# Nanobody design against an SMI1/KNR4 family protein from Paracoccaceae

Target sequence: MSKLDSTDIAVLKAKLNKAYGTARGPVRAIDSAQALPEDYVHFLSEIGGGTIGKMFFELYDEPLSSSYIYGNNAADDLKSLIFIGDDYNGFCVALDPNRNWAVVEVDKHSLETEVLAETLFDFLMKDWRLDPSGEQV

Starting nanobody (numbered sequentially along the chain): QVQLAETGGGLVQPGGARTLSCAASESIFSNGYVGWYRQAPGKPRELVAEIYPLGRLYYGDSLKGRFTISRDNAANTVNLQMNNLAPEDTALYYCNAHRISGSRIDDYWGQGTQVTVSS

All structures and outcomes here were predicted by computer, and none was measured in the laboratory.

## Trial 1

The CDR2 swap R56Y was judged far worse than the starting design in predicted binding. R56 had formed a salt bridge with target D107, hydrogen-bonded to N89 and G90, and rested against F91. The variant could not be placed reliably on the target, perhaps because tyrosine lacks arginine's charge and flexible reach.

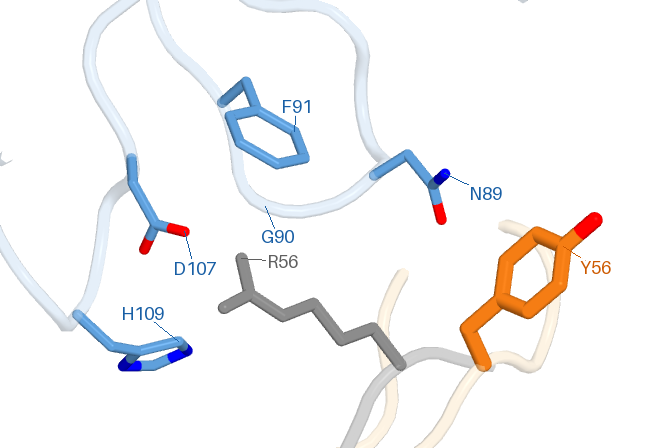
R56Y near target N89, G90, F91 and D107, with the old side chain gray, the new one orange and target residues blue. Here and below, any dashes link polar atoms that lie close in one sampled model; the text counts only contacts that most of the models share.

## Trial 2

Y52I, also in CDR2, sharply lowered the predicted affinity relative to the start. Y52 had lain against target N89, G90 and H109 and hydrogen-bonded to the histidine. Isoleucine offers neither a flat ring nor a hydroxyl, which may explain why no dependable binding arrangement emerged.

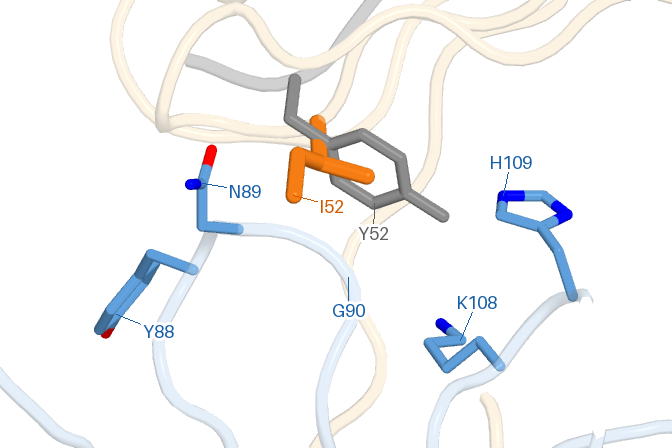
Y52I laid onto the earlier pose, beside target N89, G90 and H109.

## Trial 3

With I100D in CDR3, the nanobody was expected to bind much more loosely. I100 had packed against target D86 and Y88, whereas the variant's position was uncertain. Replacing a hydrophobic group with a carboxylate near D86 probably invited repulsion.

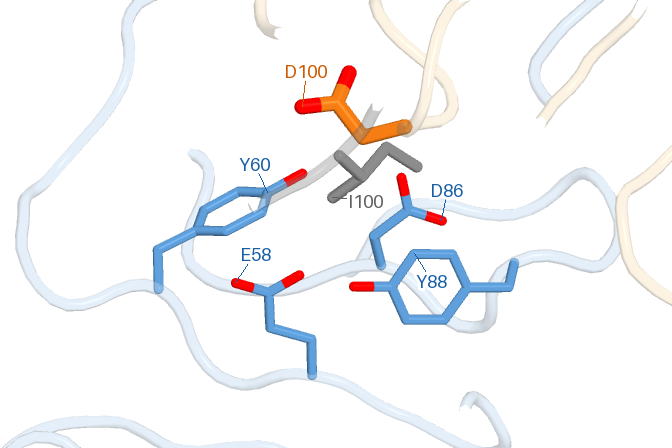
I100D with target D86 and Y88.

## Trial 4

The CDR2 swap E50L seemed to hurt modelled binding, so the starting design remained the best so far. Glutamate had hydrogen-bonded to target H109, while leucine only grazed it. The site appeared to prefer a polar partner.

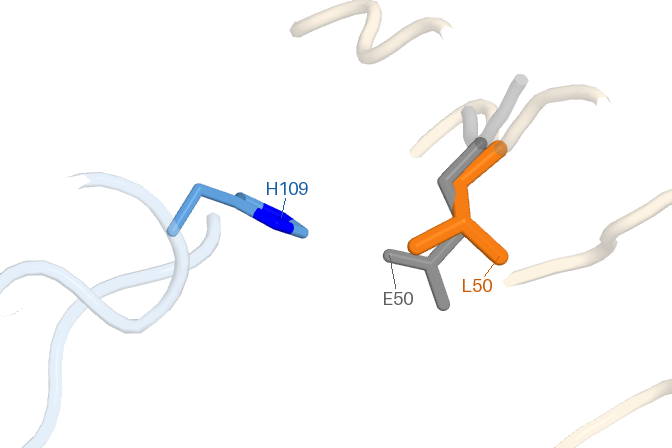
E50L beside target H109.

## Trial 5

I105T, in CDR3, was judged better in predicted binding and became the best design so far. Like isoleucine, threonine packed against target Y68 and hydrogen-bonded to it through the backbone, so local contacts did not explain the gain. A new backbone hydrogen bond between binder L54 and target Y88 may have contributed.

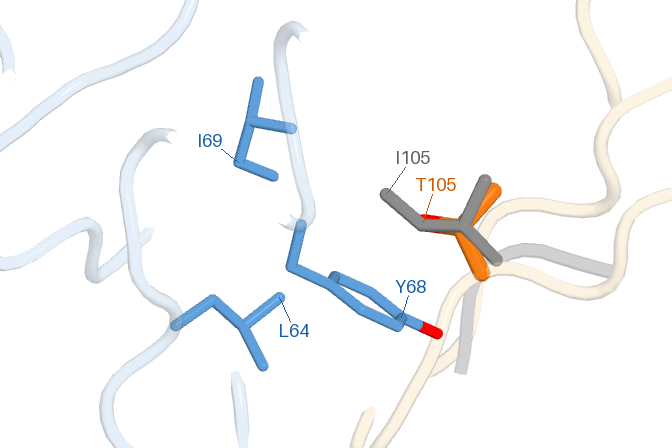
I105T with target L64, Y68 and I69.

## Trial 6

Together, E50D in CDR2 and T105W in CDR3 lowered the predicted affinity relative to the I105T design. The shorter aspartate kept the hydrogen bond to target H109 but lost a salt bridge that E50 had by then formed with K108. Tryptophan kept the Y68 contacts and also reached I69. The lost bridge may have outweighed the extra packing, but neither swap was tested alone.

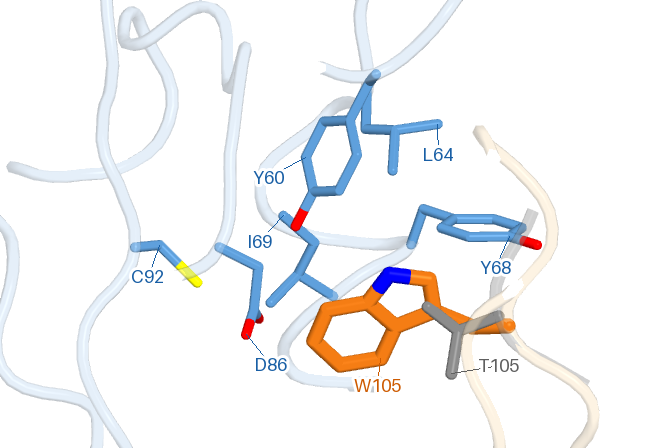
T105W with target L64, Y68 and I69.

## Trial 7

With L54Y in CDR2, the nanobody was expected to bind far more weakly. L54 had nestled against target Y88 and N89, with its backbone bonded to that of Y88. The variant had no trustworthy placement, suggesting that a large ring suited this loop poorly.

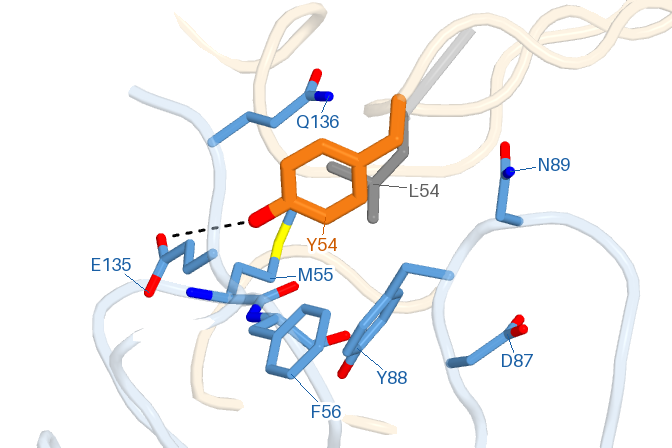
L54Y among target M55, Y88 and N89.

## Trial 8

The CDR3 swap S101R appeared to weaken computed binding, and the I105T design stayed ahead. Serine had only brushed target E58, and arginine found no lasting partner despite that nearby acid. Binder S103 gained hydrogen bonds to target D61, but the backbone bond between binder L54 and target Y88 disappeared, a possible cause of the decline.

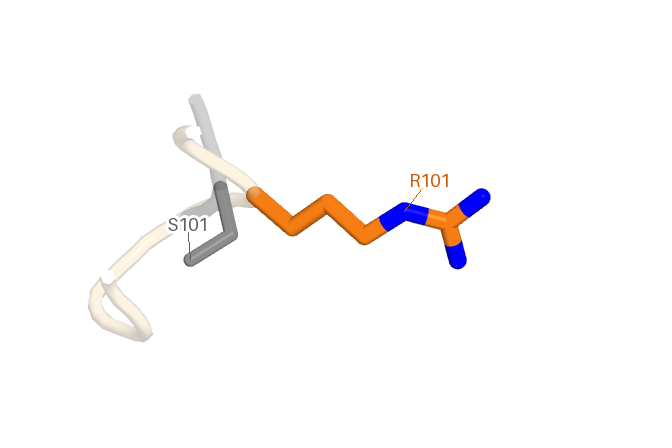
S101R, with no target residue close enough to be drawn.

## Trial 9

Y33D in CDR1 with T105G in CDR3 was judged better in predicted binding, and both swaps were carried forward. Where Y33 had packed against target K108, aspartate formed a salt bridge. Glycine gave up nearly all contact with target Y68, but binder I100 now packed there, and binder R99 met target D86 in a salt bridge and leaned on Y88. Charge pairing and a resettled CDR3 were both plausible causes, so neither swap could be credited alone.

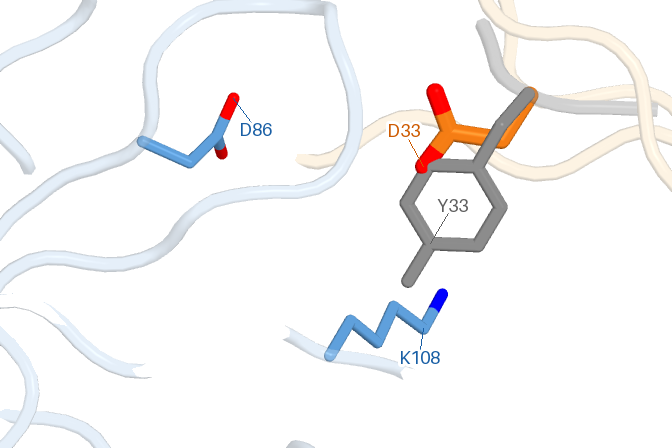
Y33D with target D86 and K108.

## Trial 10

R56L in CDR2 greatly lowered the predicted affinity relative to the new best design so far. Leucine kept the contacts with target N89 but lost those with G90 and F91, along with the D107 salt bridge. As with tyrosine, an uncharged side chain apparently could not replace arginine.

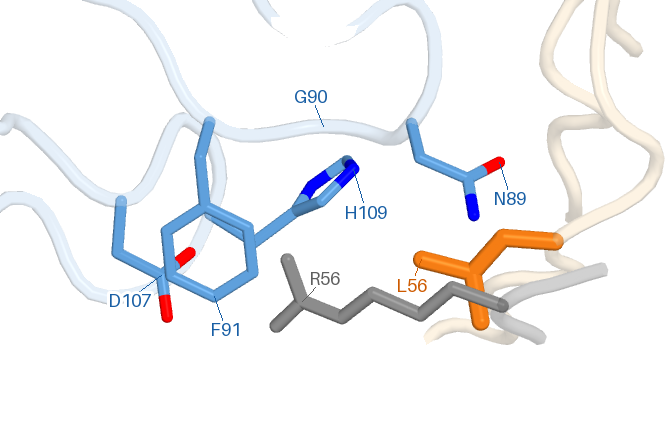
R56L near target N89, G90, F91 and D107.

## Trial 11

Carrying L54F in CDR2, the nanobody was expected to bind much less tightly. Phenylalanine still touched target Y88 and N89 and added M55, but the backbone bond to Y88 vanished, as did the bridge from binder E50 to target K108. Echoing L54Y, this suggested that an aromatic ring disturbed the loop's fit.

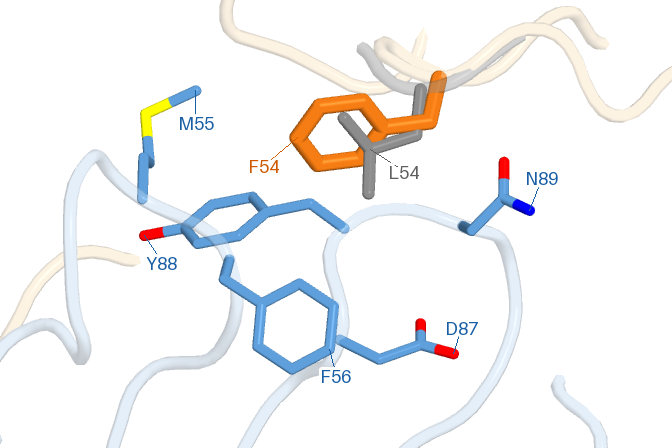
L54F among target M55, Y88 and N89.

## Trial 12

The CDR2 swap G55T seemed to hurt modelled binding badly. The backbone hydrogen bond to target N89 survived, although binder I100 lost target L64 and binder S101 lost target R24. The local contacts gave no explanation. Glycine may have allowed a backbone shape that branched threonine resists.

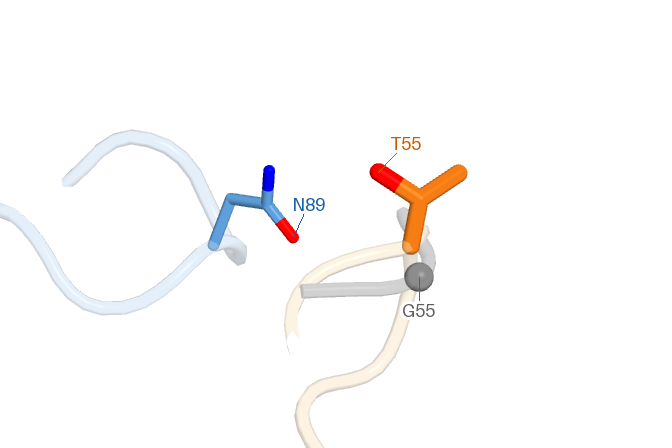
G55T beside target N89.

## Trial 13

G102S, in CDR3, was judged better in predicted binding and joined Y33D and T105G in the best design so far. The residue's backbone hydrogen bond moved from target E58 to Y68, while binder S101 and S103 lost bonds to target R24 and D61, respectively. Serine, being less flexible than glycine, may have favored a different loop position, though the contacts alone did not account for the gain.

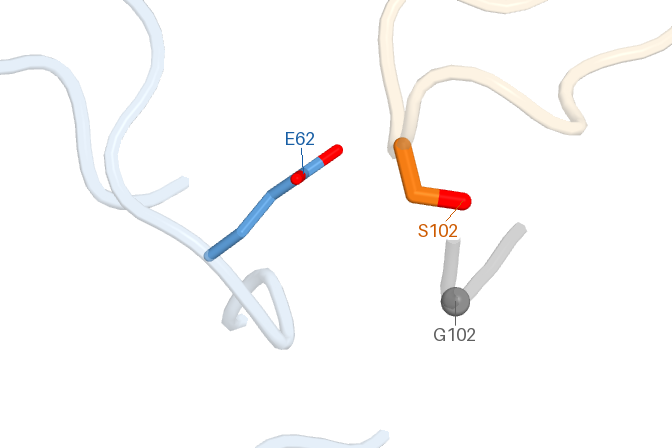
G102S near target E62, with the old binder laid onto the new pose.

## Trial 14

The CDR2 pair Y52S and L54G left the predicted affinity far below that of the G102S design. Serine hydrogen-bonded to target N89 but no longer reached G90 or H109. Glycine kept the backbone bond to Y88 without leucine's packing, and binder P53 lost target M55. Shrinking both side chains probably removed too much contact surface, though their separate effects were unknown.

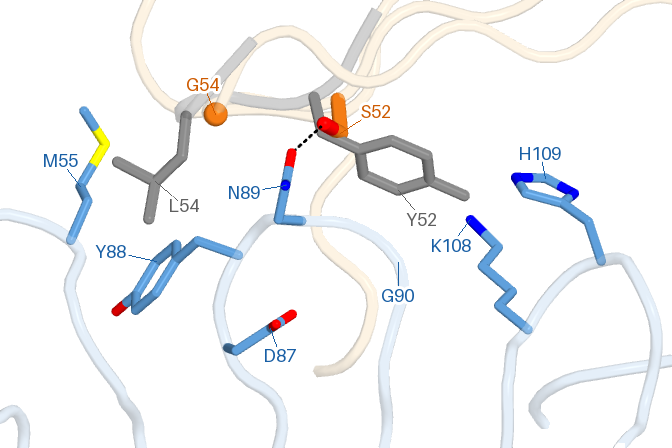
Y52S and L54G with target Y88, N89, G90 and H109.

## Trial 15

With R99E and S102N in CDR3, the nanobody was expected to bind far more loosely. Position 99 lost its salt bridge to target D86 and its packing on Y88, and position 102 lost its backbone bond to Y68. Neither new residue held a stable contact. Repulsion between glutamate and D86 was a plausible cause, but the swaps were not separated.

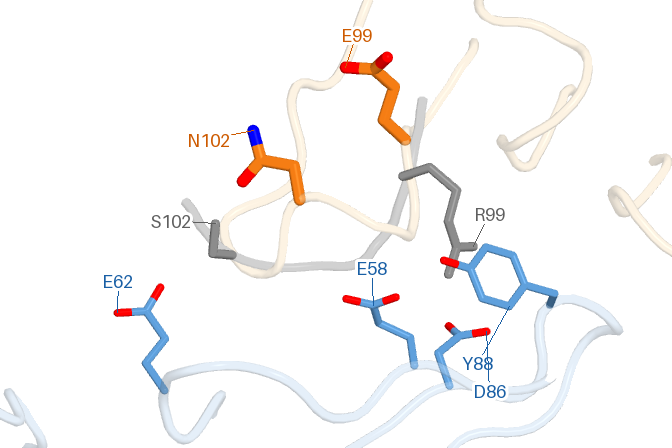
R99E and S102N with target E58, E62, D86 and Y88.

## What the predictions favor

The best design overall came from trial 13. It carried Y33D, G102S and I105G (by way of threonine), and its predicted binding was far better than that of the start.

Final sequence: QVQLAETGGGLVQPGGARTLSCAASESIFSNGDVGWYRQAPGKPRELVAEIYPLGRLYYGDSLKGRFTISRDNAANTVNLQMNNLAPEDTALYYCNAHRISSSRGDDYWGQGTQVTVSS

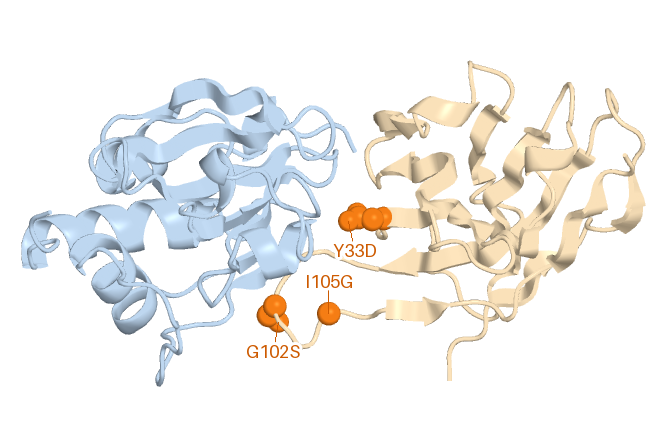
The final complex, with the target pale blue, the binder pale orange and side chains that differ from the start as orange spheres.

The predictions favor an intact CDR2 against the target's Y88–F91 stretch and D107–H109. That means a long acid at binder position 50 for K108, tyrosine at 52 for H109, leucine at 54 against Y88 and N89, glycine at 55, and arginine at 56 for D107.

In CDR3, they favor arginine at 99 facing target D86, a hydrophobic residue at 100 (finally packed against Y60, I69 and K108), and serine at 102, its backbone bonded to Y68. Position 105 appears to need no large side chain. Aspartate at 33 is favored only in combination with glycine at 105, and its bridge to K108 was not a steady feature of the final model.

The predictions argue against aromatic rings at 54, uncharged replacements at 56, smaller side chains at 52, arginine at 101, and acids at 99 or 100 near target D86.